The target is an F-box associated domain-containing protein from Caenorhabditis nigoni.

Target sequence: MEESNFKYRLKDCEHLDVGGSVQWLDTDDFLKRNPKMKRLHLEDLPGEQINDLLKQWINGEGIDLKNMLFFNSTGYPDDVIFDGIVTMETKLTEEQAKHMFGDWDVGGITVDIQRQIDGQVATVHINSEGCFIEKWSEERLDEL

Starting minibinder: SRFLVESKDFPAFEVEYPKKNLKESHMLDVLPYMLDELIKHGVIKEGDAIEANVRFINGKIEIIIFLGDLEIVIRQQ

Predicted structure:
């Protein structure tokens, strides 16, 4: 894919919101190609592609990323989302999760993932509205 | 394909994207091209921290760029 080397490099775009289904999106190296991205909001991205983006983040890409919101009304199977990913019991209290995710649902799935390179932690929440990832720090948790 | 660039902060202008028959899958190809064109026209600068909202509406690509109070709408004609 010679033309895709910088095909989706959005320069200094820090927040991308794409309306409509993105089932066509190629997520290969997406965070590497868009290193200044802080917020990514997409609709109907296949769960396998969400898994790919999470692995990119865990492996050190997207250093400035603050959140990724993946909306889907048909549901995301957690075994697809977390395939090959080490998850941990979330350190968030229920109140912290509600504050962080807005639409947090106690019946949903909530886990933490961690970047090995720098130890940054993000919480992933899956509910009937989609799959939502929020990065946080111990300092941020103390202030919630 | 022709795109109209509009903002209340400068006179409108057109940009030619060198591909015909754009589809929904081209939205993220068109976006970086338009960002380069905005820089060339001097309406944003390289390094500006922008927010991009991209939609496929009625068979056409629409891009809205926000930079502080600046709003730029880019519509496929």
């Amino acid at each position: 894919m010679e033309e895709s080397n910088f095909k989706y490099r959005l320069k200094d775009c820090e927040h991308l919101d794409v309306g409509g289904s993105v089932q066509w999106l190629d997520t290969d190296d997406f965070l590497k190609r868009n290193p200044k991205m802080k917020r990514l909001h997409l609709e109907d991205l296949p769960g396998e592609q969400i898994n790919d983006l999470l692995k990119q983040w865990i492996n050190g890409e997207g250093i400035d990323l603050k959140n990724m919101l993946f909306f889907n009304s048909t549901g995301y199977p957690d075994d697809v989302i977390f395939d090959g990913i080490v998850t941990m019991e979330t350190k968030l209290t229920e109140e912290q999760a509600k504050h962080m995710f807005g639409d947090w649902d106690v019946g949903g799935i909530t886990v933490d993932i961690q970047r090995q390179i720098d130890g940054q932690v993000a919480t992933v929440h899956i509910n009937s509205e989609g799959c939502f990832i929020e990065k946080w720090s111990e300092e941020r948790l103390d202030e919630l | 394909s022709r795109f109209l660039v509009e903002s209340k902060d400068f006179p409108a202008f057109e940009v030619e994207y060198p591909k015909k028959n754009l589809k929904e899958s081209h939205m993220l190809d068109v976006l970086p091209y338009m960002l380069d064109e905005l820089i060339k026209h001097g309406v944003i600068k390289e390094g500006d921290a922008i927010e991009a909202n991209v939609r496929f509406i009625n068979g056409k690509i629409e891009i809205i760029i926000f930079l502080g109070d600046l709003e730029i709408v880019i519509r496929q004609q």

All structures and binding effects here are a prediction model's guesses, presumably reasonable but not measured.

## Variant 1: L31M/R55N

In the binder's first helix, L31 packs against target L10, while R55, in its third strand, forms a salt bridge with target D17 and rests on G19. This variant is predicted to be strongly affinity-lowering. No reliable pose emerges. Asparagine cannot keep the charge pairing, and methionine may fit less snugly, so either swap could be responsible.

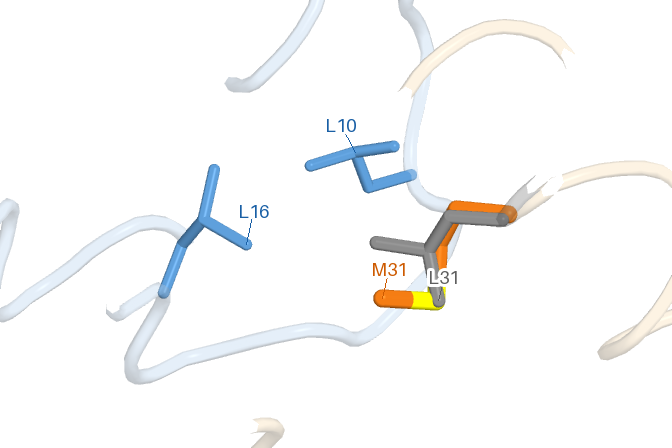
L31M overlaid on the earlier pose near target L10 and L16, with the old side chain gray, the new one orange and target residues blue. Each close-up shows one of several predicted models, with close polar atoms joined by dashes; the text goes by what most predictions agree on, which may be fewer bonds.

## Variant 2: L35I/V54D

The binder's helical L35 grazes target L10, and its strand residue V54 makes backbone hydrogen bonds with target D17 and G19. Modeling suggests that the binder loses much of its affinity. Its placement becomes uncertain. Aspartate is a poor strand former and brings negative charge near target D17, making it the likelier culprit.

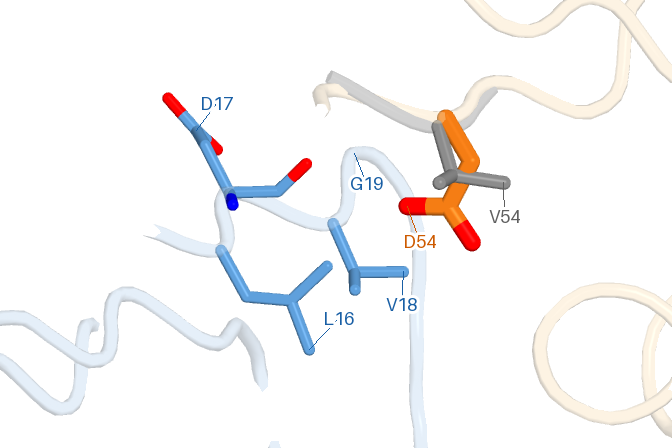
V54D overlaid on the earlier pose beside target L16, D17, V18 and G19.

## Variant 3: D29Y/P32A

On the binder's helix, D29 only brushes target Y8, and P32 packs against target L10. Introducing these swaps greatly increases predicted affinity, and both are carried forward. Y29 packs against target Y8, while A32 lightly touches R9 and L10. Added aromatic contact or a more regular helix could help, but neither swap is tested alone.

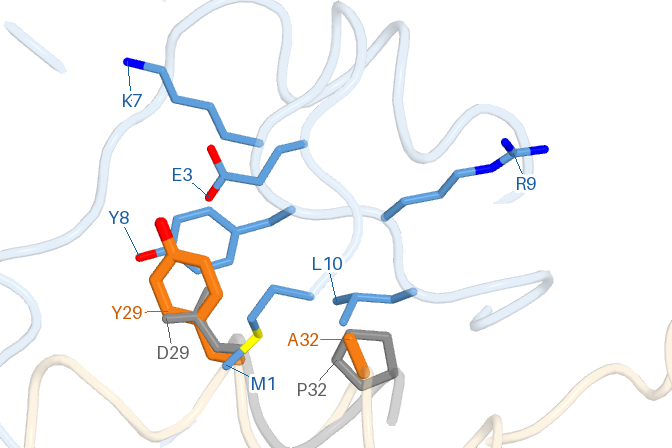
D29Y/P32A near target Y8, R9 and L10.

## Variant 4: S25L/A49R

Binder S25, in the helix, lies against target W24, and loop residue A49 against target E14. The variant is predicted to be affinity-lowering. L25 keeps the W24 contact, but binder M27 loses its own. R49 forms a salt bridge with target E14 yet approaches target K38, whose like charge may offset the benefit.

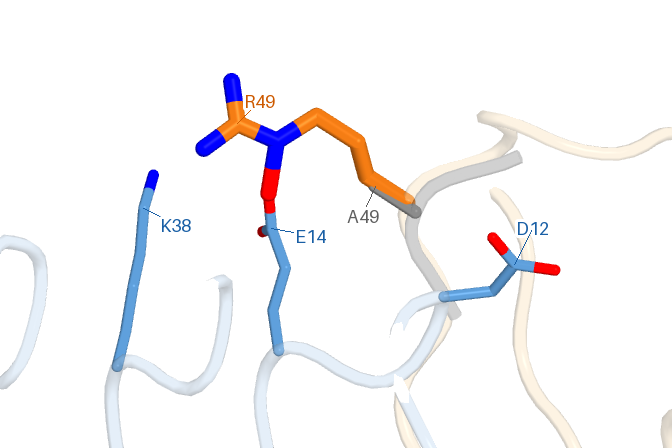
A49R with target D12, E14 and K38.

## Variant 5: S25L/A52K

Binder S25 contacts target W24, and strand residue A52 hydrogen-bonds through its backbone to target H15 and D17. Modeling suggests a large loss of affinity. The model finds no convincing pose. Since S25L also appears in the milder loss of variant 4, suspicion falls on lysine, which may crowd the paired strands.

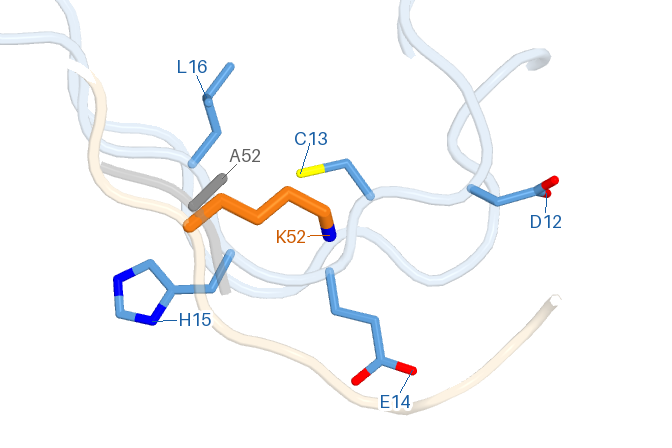
A52K beside target residues D12 through L16.

## Variant 6: G47A/A52P

The backbone of binder loop residue G47 hydrogen-bonds to target D12, while A52 pairs with target H15 and D17. These swaps sharply decrease predicted affinity. No dependable complex results. Proline lacks the amide hydrogen used in strand pairing, and alanine may restrict a turn that glycine allows.

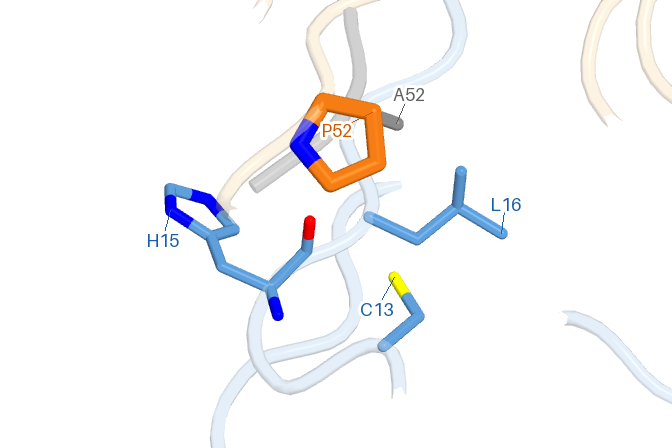
A52P near target C13, H15 and L16.

## Variant 7: E24Q/E46A

Binder E24, in the helix, skims target W24, and loop residue E46 skims target D12. The variant is computed to be strongly affinity-lowering. The binder has no well-defined position, a result that such faint contacts do not explain.

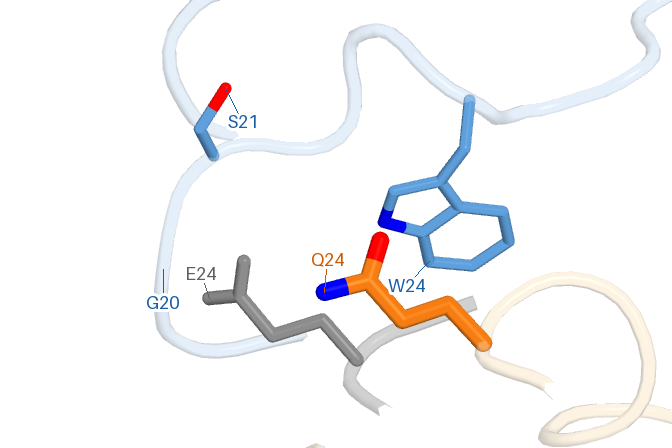
E24Q near target G20, S21 and W24.

## Variant 8: Y29A/L31V

Along the binder's helix, Y29 packs against target Y8 and L31 against target L10. Modeling suggests that affinity falls steeply. A29 hardly reaches Y8, V31 still meets L10, and binder V54 gains contact with target V18. Valine is shorter than leucine and less suited to helices, which may weaken this hydrophobic face, though its effect is not isolated.

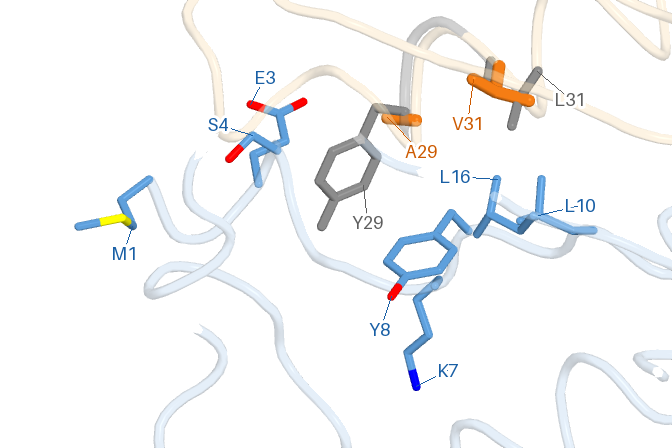
Y29A/L31V with target residues including Y8, L10 and L16.

## Variant 9: L28F/Y29Q

Binder L28 nestles among target Y8, L16 and W24, while its helical neighbor Y29 leans on Y8. Introducing the pair greatly decreases predicted affinity. F28 contacts target L16, V18, W24 and L25 but leaves Y8, and Q29 only grazes F6 and Y8. Binder E24 and E51 gain hydrogen bonds to target S21 and H15, respectively. The larger ring may shift the helix out of its preferred fit despite these additions.

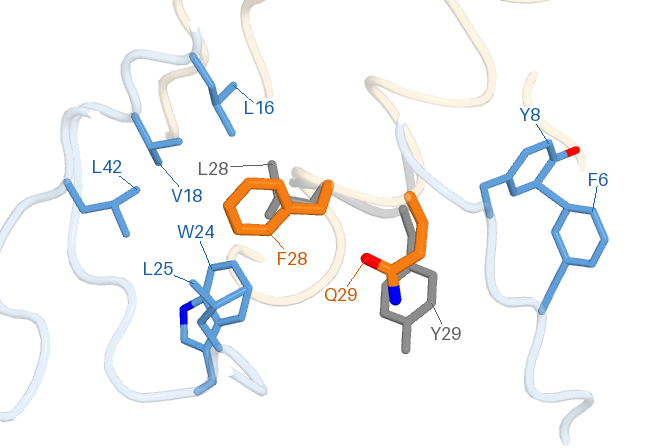
L28F/Y29Q among target F6, Y8, L16, V18, W24 and L25.

## Variant 10: E46K/V54E

Binder E46 lightly touches target D12, and V54 pairs with the backbone of target D17 and G19. This variant is predicted to be strongly affinity-lowering. No trustworthy pose is found. As in variant 2, an acid at position 54 probably suits neither the hydrophobic target V18 nor the acidic D17, although the charge reversal at 46 may also matter.

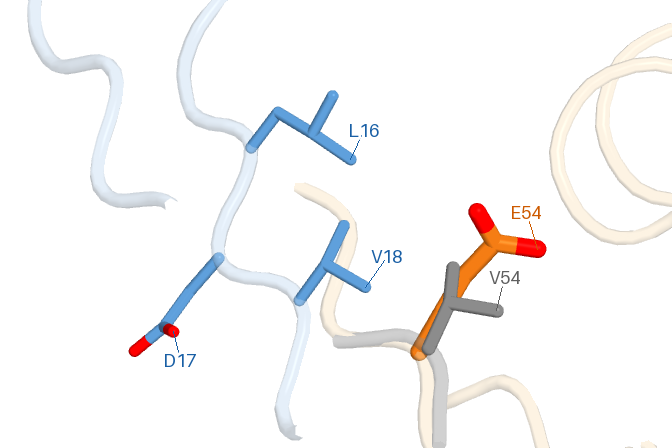
V54E beside target L16, D17 and V18.

## Variant 11: N53S/V54I

In the binder's strand, N53 brushes target D17 and V54 bonds to the backbone of D17 and G19. Modeling suggests that affinity stays about the same, so the best design so far stands. S53 remains peripheral, while I54 keeps the hydrogen bonds and packs against target V18. Like valine, isoleucine is hydrophobic and beta-branched, which probably preserves the strand.

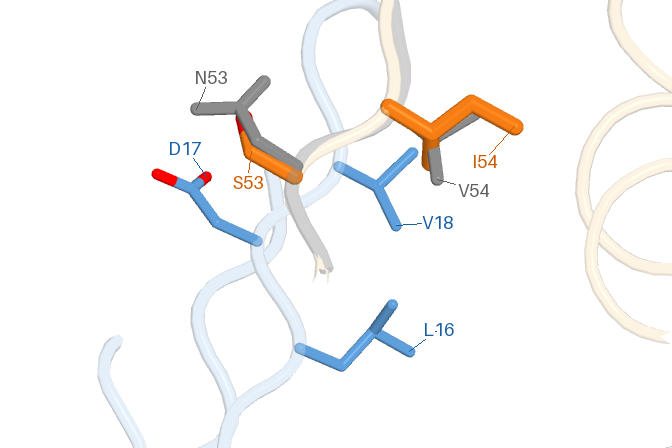
N53S/V54I beside target L16, D17 and V18.

## Variant 12: Y29D/A49P

Binder Y29 rests on target Y8, and loop residue A49 on target E14. These swaps increase predicted affinity, giving a new best design so far. The restored D29 scarcely meets Y8, and P49 keeps the E14 contact. Binder I39 now packs against target K11, while M27 leaves target W24.

Proline may steady the loop leading into the strand. Tyrosine at 29 appears dispensable, which points toward the partner swaps in variants 3, 8 and 9.

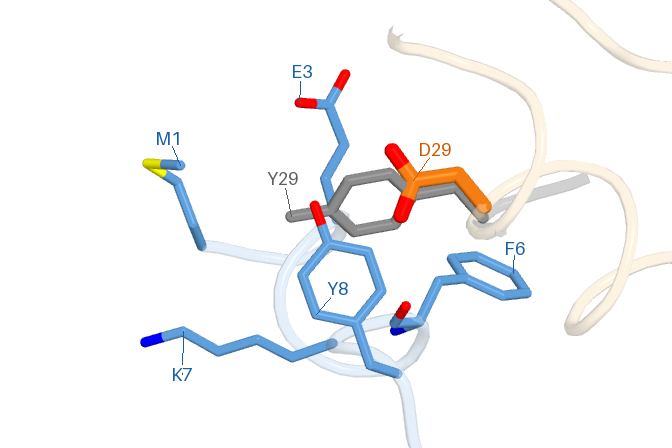
Y29D near target F6, K7 and Y8.

## Variant 13: D48G/I50F

In the binder's loop, D48 grazes target D12, while I50 packs against target C13 and makes a backbone hydrogen bond with E14. The variant is predicted to be affinity-lowering. G48 stays marginal, and F50 adds packing and a backbone bond with target D12. However, binder L35 loses contact with target L10 and K11, and binder D36 loses its salt bridge to K11. The bulky ring may push the helix away, or glycine may loosen the loop.

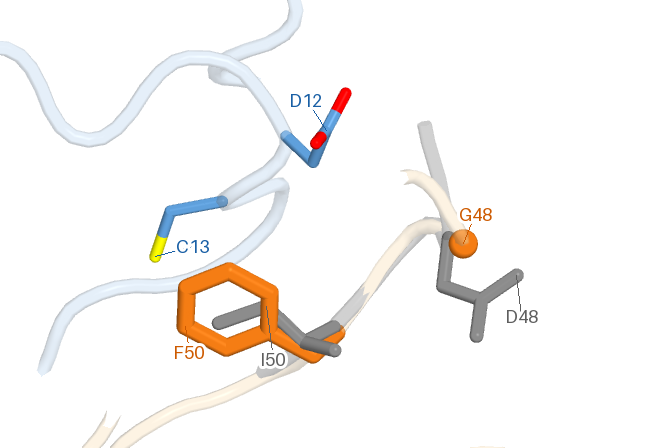
D48G/I50F beside target D12 and C13.

## Variant 14: I50V/L67D

Binder I50 contacts target C13 and E14, whereas L67, in the fourth strand, has no lasting target contact. Modeling suggests that affinity is roughly retained, and the variant is not adopted. V50 keeps those contacts and adds a backbone bond to target D12, D67 stays off the interface, and binder I39 leaves target K11. A compact branched side chain seems sufficient at 50.

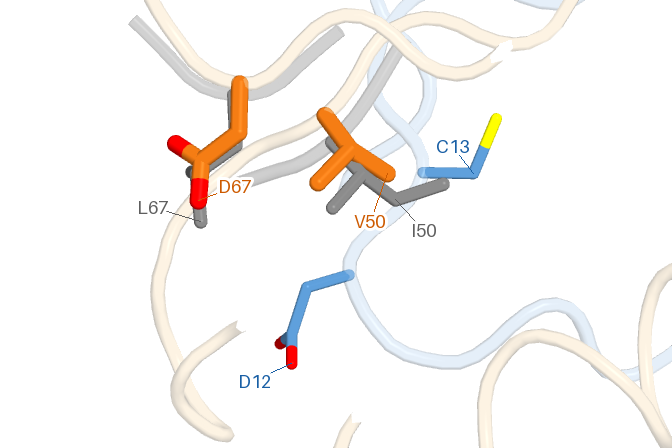
I50V/L67D, with target D12 and C13 shown.

## Variant 15: E24L/D36N

On the binder's helix, E24 skims target G20, S21 and W24, and D36 forms a salt bridge with target K11. Introducing these swaps greatly decreases predicted affinity. Binder L24 and M27 now pack against W24, but neutral N36 hardly touches K11, which pairs with binder E46 instead. Losing the helix's salt bridge plausibly outweighs these gains.

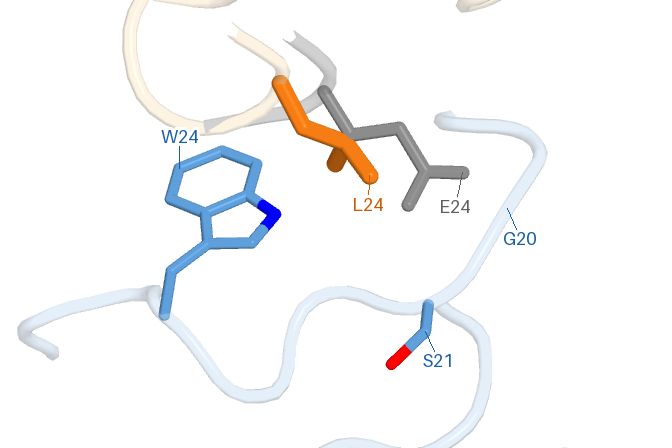
E24L near target G20, S21 and W24.

## Variant 16: E24L/A32G

Binder E24 lightly contacts target G20, S21 and W24, and A32 now sits against target F6. The variant is computed to be affinity-lowering. L24 only brushes W24, G32 trades F6 for faint contact with target R9 and L10, and binder I39 leaves target K11. Glycine may destabilize the helix, though E24L could contribute.

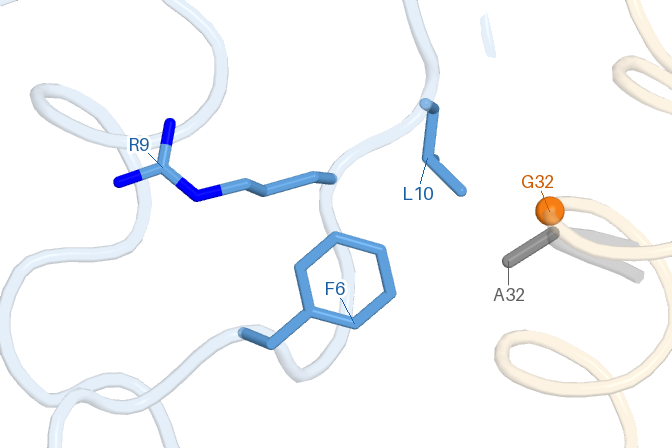
A32G near target F6, R9 and L10.

## Variant 17: E24Q/A32P

Again, binder E24 lies at the edge of target G20, S21 and W24, with A32 against target F6. Modeling suggests essentially unchanged affinity, so the best design so far stays. Q24 hydrogen-bonds to the backbone of target S21, P32 packs against target L10, and binder I39 loses its K11 contact. The new bond might offset a cost of proline, or both swaps might be neutral, so alanine's advantage remains uncertain.

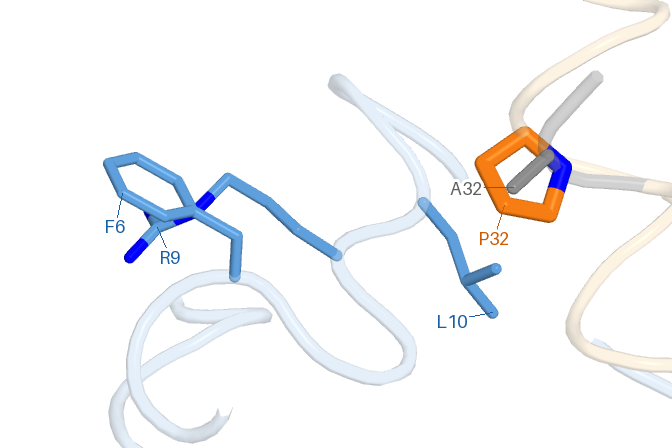
A32P near target F6, R9 and L10.

## What the target wants

The best design overall is variant 12, which differs from the start by P32A/A49P. It has a confidently modeled interface and is predicted to bind far better.

Final sequence: SRFLVESKDFPAFEVEYPKKNLKESHMLDVLAYMLDELIKHGVIKEGDPIEANVRFINGKIEIIIFLGDLEIVIRQQ

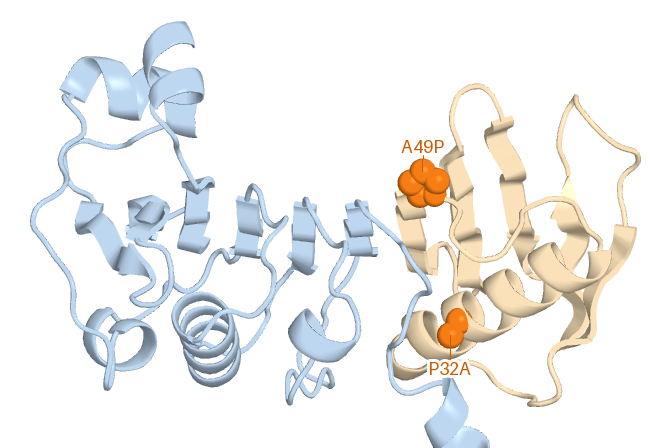
The final complex, with the target pale blue, the binder pale orange and the changed side chains as orange spheres.

The predictions favor a binder that pairs with the target's strand through the backbones of positions 50, 52 and 54. They prefer isoleucine or valine at 50 and 54, alanine at 52, and arginine at 55 facing target D17. Proline suits loop position 49, against target E14.

On the helix, they favor a small residue at 25 against target W24, and leucine at 28 and 31 to cover target Y8, L10, L16 and W24. Binder M27 meets target V18, A32 meets F6, and L35, I39 and the acidic D36 hold K11. Position 29 needs no aromatic ring.

Although swaps are only tested in pairs, the predictions argue against acids at 54, lysine or proline at 52, phenylalanine at 28 or 50, glycine at 32, and replacing L31, D36 or E46. Extra contacts alone do not improve predicted binding, and preserving the fit of both helix and strand appears to matter more.